# A helical minibinder against p53 and DNA damage-regulated protein 1

The surface this binder covers on p53 and DNA damage-regulated protein 1, from Diptera, is mostly helical, with nonpolar side chains set among charged ones and a loop alongside. The binder, 91 residues long, meets it chiefly through its first and third helices. Every structure and binding outcome here is a computational prediction, not a measurement.

Target sequence: MSKTTEQKCMEILKSTEEVADKVLVNKQELVALDKRRQQNREAIRELEKNTDNSEKKVWTTIGSMLVKMDRAKALELLKKDQQQIEREIQILQSDQKILVNKHRDLEHFNPYTGTHLKPLDPKEFSALKANLPML

Starting binder: SDLSLLEEVEEEAREVYYRLFSRTAPVILELMAKLKRESEKYAEELDEMIDEFLEVVNAEDFDPEIARRVKKKAMKLLSEAIDEVEAERRQ

Backbone model:
Amino acid sequence: MSKTTEQKCMEILKSTEEVADKVLVNKQELVALDKRRQQNREAIRELEKNTDNSEKKVWTTIGSMLVKMDRAKALELLKKDQQQIEREIQILQSDQKILVNKHRDLEHFNPYTGTHLKPLDPKEFSALKANLPML
Amino acid sequence: SDLSLLEEVEEEAREVYYRLFSRTAPVILELMAKLKRESEKYAEELDEMIDEFLEVVNAEDFDPEIARRVKKKAMKLLSEAIDEVEAERRQ
Repeated sequence: MSKTTEQKCMEILKSTEEVADKVLVNKQELVALDKRRQQNREAIRELEKNTDNSEKKVWTTIGSMLVKMDRAKALELLKKDQQQIEREIQILQSDQKILVNKHRDLEHFNPYTGTHLKPLDPKEFSALKANLPML
Repeated sequence: SDLSLLEEVEEEAREVYYRLFSRTAPVILELMAKLKRESEKYAEELDEMIDEFLEVVNAEDFDPEIARRVKKKAMKLLSEAIDEVEAERRQ
């Protein structure tokens, strides 16, 4: 049994929603990585600012764990973690551009193809578009 | 540029949601209006959903989180109404 016009329209609408959801997930990951990057910058700055070498151990946050270690080792691990965070940010920024391009492909879809629905008349459709802040 | 990564990412996400919402809103509204006429069971819910959806369309500021929630709610209701109408056609 072939799909109805309504079922075909819903498939197209679901495809657009999948792109929007992936953009949201990618945004949330980038925000989380940026927060970690800023926290690491502050931690590195604090360890480099306190140059008194009489300190044996410092408390360092690695991921969700608080770990006590030598100042020199903490600085090493934070700088390595910072390099990894920067690489992950670059990957996600590249992924974001791919998602933006994919949504541009969806901007050209014609949801009325094969539908029994009558389109809004031109005045109704123009009024709808004029009320959206993009136009 | 004074924009942080957070601000750039928020702006990009807002733009994508805005464009996809504006392209799909007329279709979603038309489908809801059609199924409101075809489904006695869902007619009242669809009428209420149309009103809720139009509030987002007519808002002064576009809020992507509100638009996402309202669009998902509308699409879920549409899917249920479409399934009900198709089940009636088979009888």

Each trial mutates the best design so far and is compared with it.

## The edges and core of helices 1 and 3

In trial 1, introducing E12D and E86D keeps the predicted affinity about level. Binder position 12, in helix 1, only grazes target Gln96 with either acid. In helix 3, Asp86 trades an unfavorable approach to target Glu6 for a hydrogen bond to Gln7, but two contacts disappear elsewhere. The starting design stays.

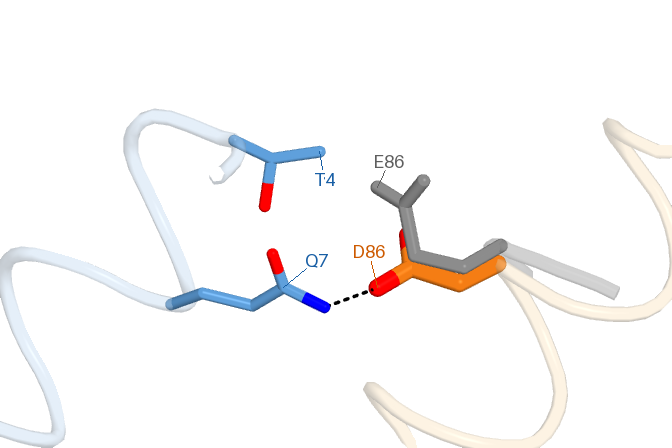
E86D beside target Thr4 and Gln7, with the old side chain gray, the new one orange and target residues blue. The close-ups each come from a single predicted structure, whose polar contacts are dashed; the text follows the consensus of the predictions, so the two can differ.

Trial 2 brings A13Q, I82V and R89L, and the modelled outcome is essentially no change. Binder Gln13 reaches target Val23 and hydrogen-bonds to Lys27, while the shorter Val82 loses target Met10 and Leu89 makes no lasting contact. Gains and losses may cancel, and none of the three is kept.

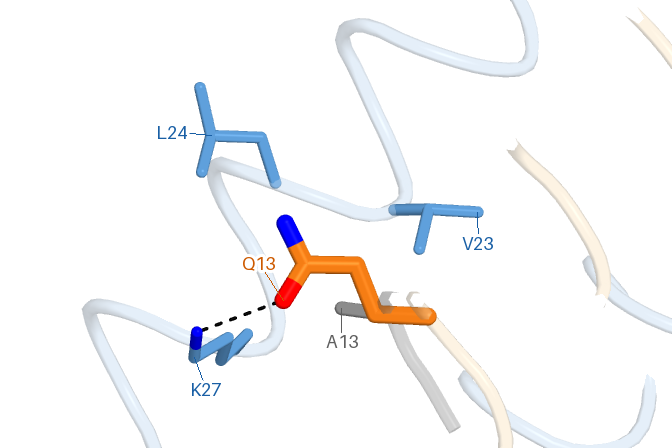
A13Q with target Val23, Leu24 and Lys27.

With E10D, F21M and V27F in trial 3, predicted binding deteriorates. Binder Asp10 preserves the salt bridge to target Lys27, but Met21 gives up the phenylalanine's contact with target Leu132. The bulkier Phe27 leaves target Leu13 for Tyr112 and Leu117 in the loop. Lost nonpolar contact could explain the decline, and the set is discarded.

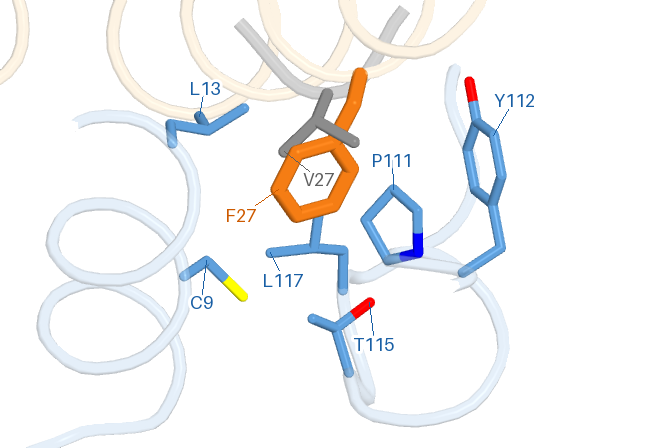
V27F among target Leu13, Pro111, Tyr112 and Leu117.

Computed affinity after trial 4, R68H with K71R, is about unchanged. In helix 3, binder His68 replaces a salt bridge to target Asp21 with a hydrogen bond and loses Leu24. Arg71 conserves the positive charge and the bridge to target Glu17. The starting design remains the reference.

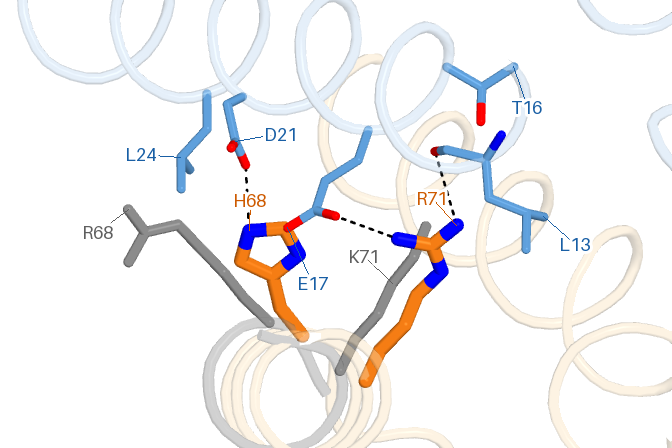
R68H and K71R facing target Glu17, Asp21 and Leu24.

## The face of helix 1 and the flank of helix 2

Under L6G, Y17M and V57K in trial 5, predicted affinity moves upward. Binder Gly6 loses the leucine's contact with target Val31 but makes a backbone hydrogen bond to Asp34, perhaps because a small residue allows a closer approach. Flexible Met17 still covers target Ala20 and Leu24, without the tyrosine's hydrogen bond. In helix 2, Lys57 touches target Asn131 instead of Leu128 and Leu132. The credit cannot be divided, and all three are carried forward.

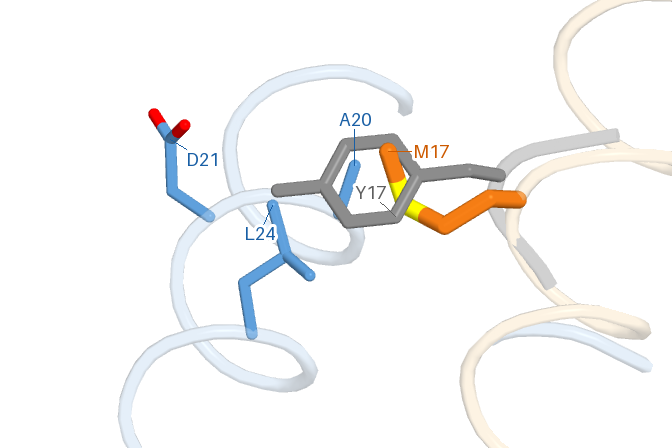
Y17M against target Ala20, Asp21 and Leu24.

Introducing L29Y, K57F and L78I in trial 6 lowers the predicted affinity. Binder Tyr29 loses target Leu128, and Phe57 leaves Asn131 to merely skim Glu124 and Leu128. Ile78 retains target Met10. The whole binder shifts and its Arg37 loses a salt bridge to target Glu124, so blame is hard to place. The trial 5 design stays.

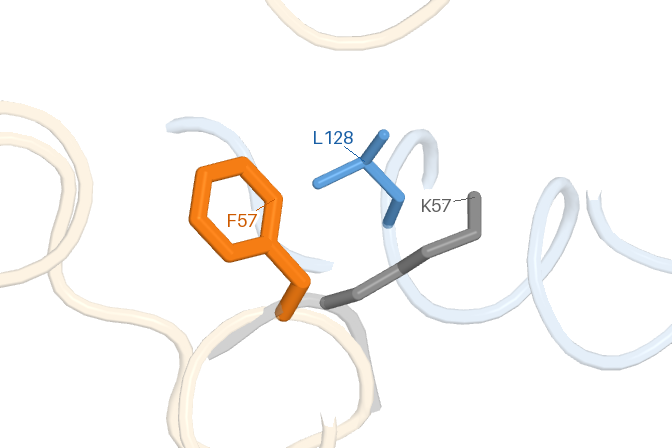
K57F near target Leu128, with the old binder laid onto the new pose.

Trial 7 makes the mutations G6L, M17N and K57V, and the computed outcome is a decline. Binder Leu6 regains target Val31 but forfeits the backbone bond to Asp34, while Val57 finds no stable partner. Asn17 hydrogen-bonds to the backbone of target Ala20, yet its polar amide may be a poor cover for Ala20 and Leu24. None is retained.

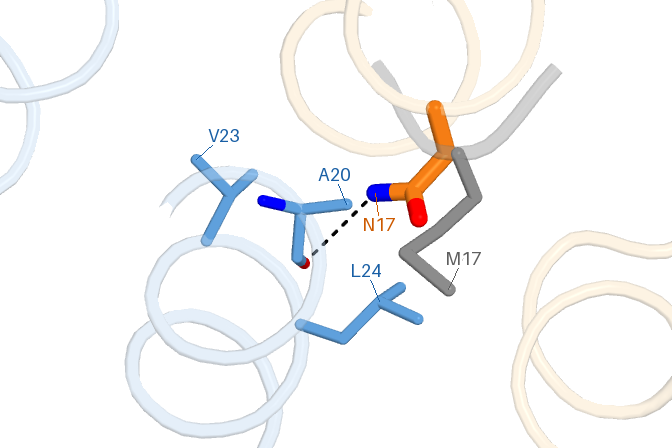
M17N beside target Ala20, Val23 and Leu24.

With V16A and E38M in trial 8, predicted binding persists much as before. Binder Ala16 is too short to fill the valine's place against target Val23 and His103. Met38 removes a negative charge near target Glu6 but adds no contact. Relieved repulsion may offset the lost packing, and the trial 5 design stands.

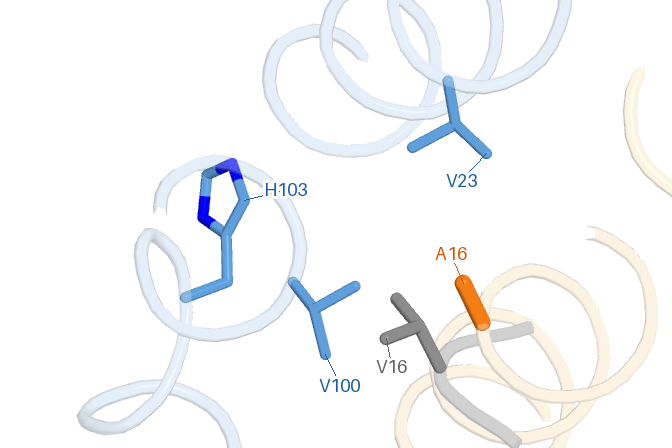
V16A near target Val23, Val100 and His103.

## Along the target's first helix

Predicted affinity after trial 9, G6A with R68H, is improved. Binder Ala6 keeps the backbone bond to target Asp34 and adds contact with Val31 and Asp34; alanine also suits a helix better than glycine. His68 gives up arginine's salt bridge but hydrogen-bonds to target Glu17 and Asp21 and rests against Ala20 and Leu24. Since R68H brought no gain in trial 4, the benefit may depend on its context or on Ala6. Both mutations are carried forward.

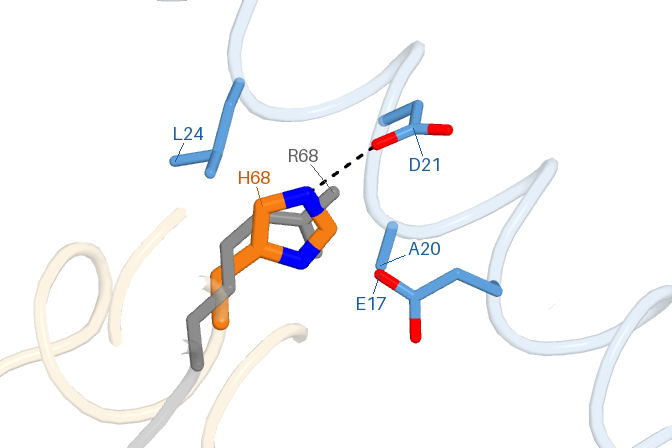
R68H with target Glu17, Ala20, Asp21 and Leu24.

Under A6G, L20H and K72R in trial 10, modelled affinity moves downward. Binder Gly6 surrenders the contacts alanine had added. His20 gains a hydrogen bond to target Glu17 but loses Leu106. Arg72, though still positive, loses lysine's salt bridge to target Asp21 and its contact with Glu17. Any of these losses could matter, and the trial 9 design stays.

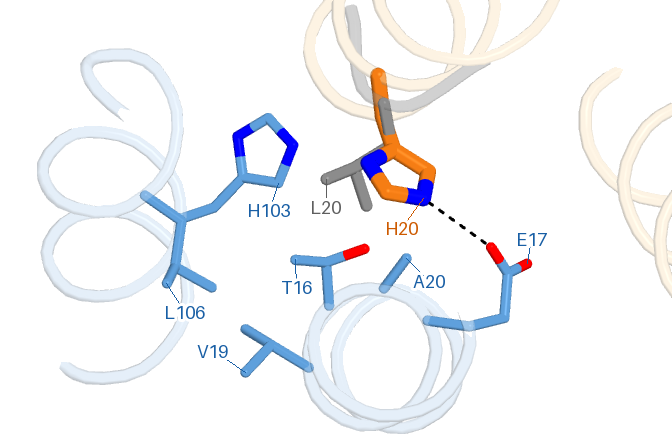
L20H among target Thr16, Glu17, Ala20, His103 and Leu106.

Introducing E10L, A13V and P26K in trial 11 weakens predicted binding. Binder Leu10 still touches target Lys27 but cannot pair with its charge, and it loses Val31. Val13 adds target Val23, and Lys26 reaches Tyr112 and Leu135 where proline had no steady partner. The missing salt bridge is a plausible cause, and the set is dropped.

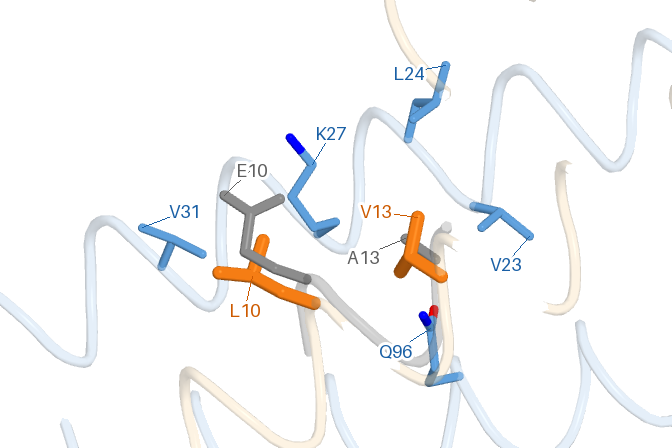
A13V and E10L near target Val23, Lys27 and Val31.

## The target's amino-terminal end and the loop

Trial 12 introduces L29V and E86I, and the predicted outcome is little change. Binder Val29 meets target Leu128, which the leucine no longer held. Ile86 keeps target Thr4, adds Gln7 and removes the like charge near Glu6. These apparently helpful contacts do not explain the flat result, and neither mutation is kept.

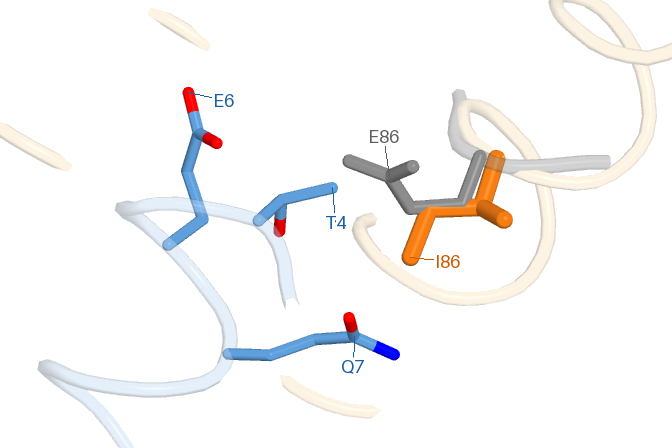
E86I beside target Thr4, Glu6 and Gln7.

With D51E and M75W in trial 13, computed binding holds roughly steady. In helix 2, the longer binder Glu51 reaches target Lys129 for a salt bridge. In helix 3, Trp75 covers target Met10, Leu13 and Lys14 as methionine did, but loses Glu17. This patch seems to accept either large nonpolar residue. The pair is not adopted.

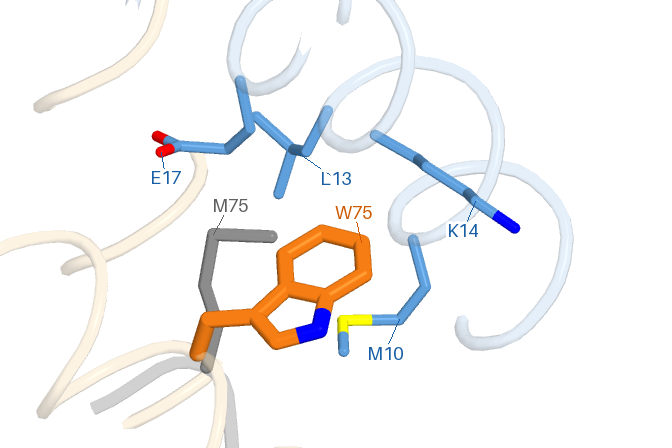
M75W over target Met10, Leu13, Lys14 and Glu17.

Predicted affinity after trial 14, with L5Q, E30I and L54S, is reduced. Binder Gln5 loses leucine's hold on target Asp34 and Ile89. Ile30 gains target Leu117, Leu120 and Leu128, where glutamate made only glancing contact, but this does not rescue the set. Position 54 has no steady target contact either way, so serine might act by loosening the binder's own fold. All three are discarded.

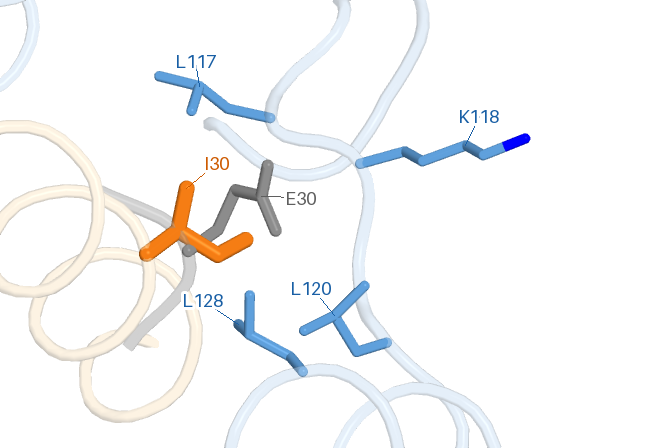
E30I with target Leu117, Lys118, Leu120 and Leu128.

Under E10W and K34H in trial 15, modelled affinity falls. Binder Trp10 touches target Lys27 but loses the salt bridge and Val31. His34, probably mostly neutral, offers target Glu6 a hydrogen bond in place of lysine's salt bridge. Losing two charge pairs likely costs more than the rings supply, and the trial 9 design stays.

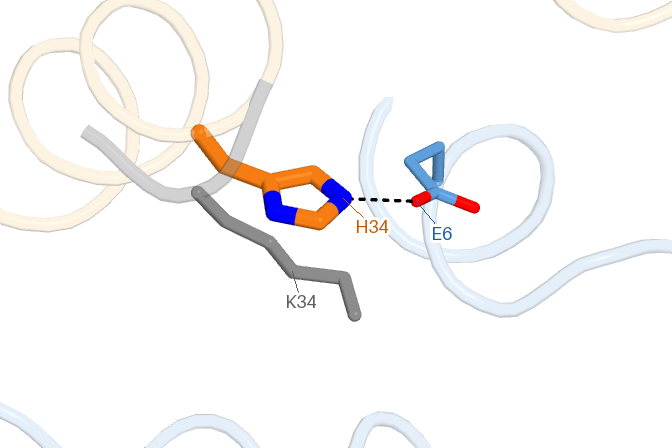
K34H beside target Glu6.

Introducing D51E and E86N in trial 16 leaves predicted affinity about the same. This time binder Glu51 finds no lasting partner, so its earlier salt bridge looks unreliable. Asn86 removes the charge near target Glu6 but only brushes Thr4 and Gln7. Neither is kept.

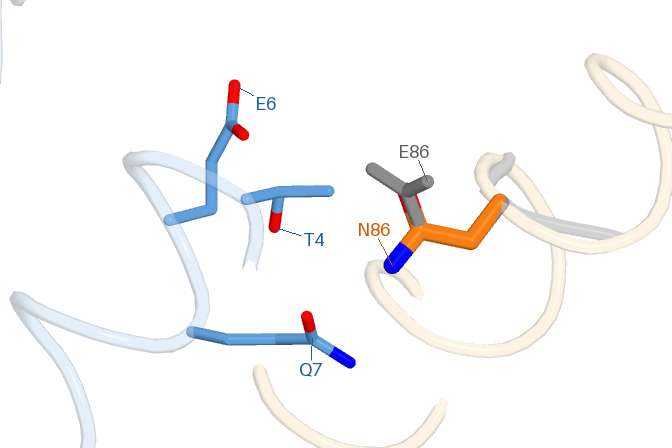
E86N near target Thr4, Glu6 and Gln7.

Trial 17 combines L20N and L29Y, and the computed outcome is no clear change. Binder Asn20 exchanges nonpolar contact with target Ala20 and Leu106 for hydrogen bonds to Glu17 and His103, suggesting that this site tolerates a polar residue. Tyr29 touches target Leu128, unlike in trial 6. Neither is carried forward.

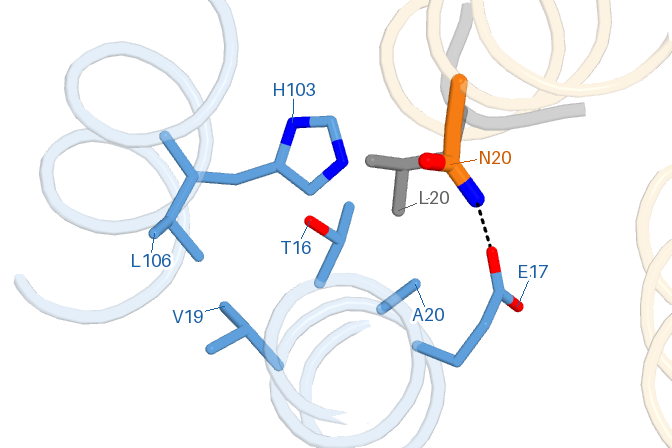
L20N among target Glu17, Ala20, His103 and Leu106.

## The whole interface

The best design overall comes from trial 9. It differs from the start by L6A, Y17M, V57K and R68H, is predicted to bind far better, and has a confidently modelled interface.

Final binder: SDLSLAEEVEEEAREVMYRLFSRTAPVILELMAKLKRESEKYAEELDEMIDEFLEVKNAEDFDPEIAHRVKKKAMKLLSEAIDEVEAERRQ

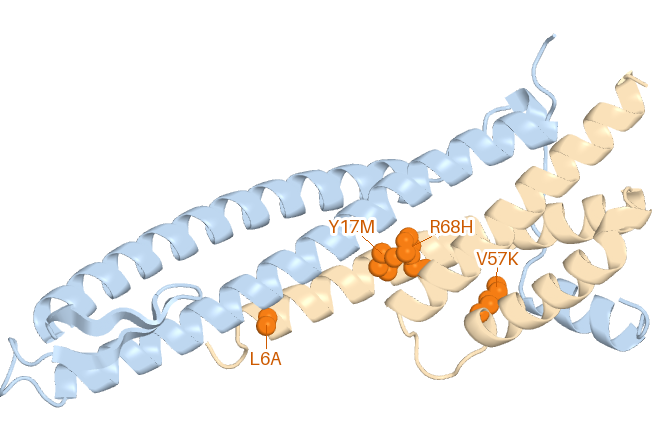
The final complex, with the target pale blue, the binder pale orange and side chains that differ from the start as orange spheres.

The predictions favor nonpolar cover along the target's first helix: binder Met17 over target Ala20 and Leu24, and binder Met75, Leu78 and Ile82 around target Met10. They favor a small residue at binder position 6, with alanine reaching both target Val31 and Asp34, and leucine at position 5 against target Ile89.

Complementary polar groups complete the interface. Binder Glu10 pairs with target Lys27, binder Lys34 with target Glu6, and binder His68, Lys71 and Lys72 with the target's acidic Glu17 and Asp21. Binder position 86 appears tolerant, and extra contacts toward the target's loop bring no evident gain.

Because mutations came in groups, these preferences are inferences. On that footing, the predictions argue against a hydrophobic residue at binder position 10, against giving up the salt bridges at 34 and 72, and against a polar amide at 5 or 17.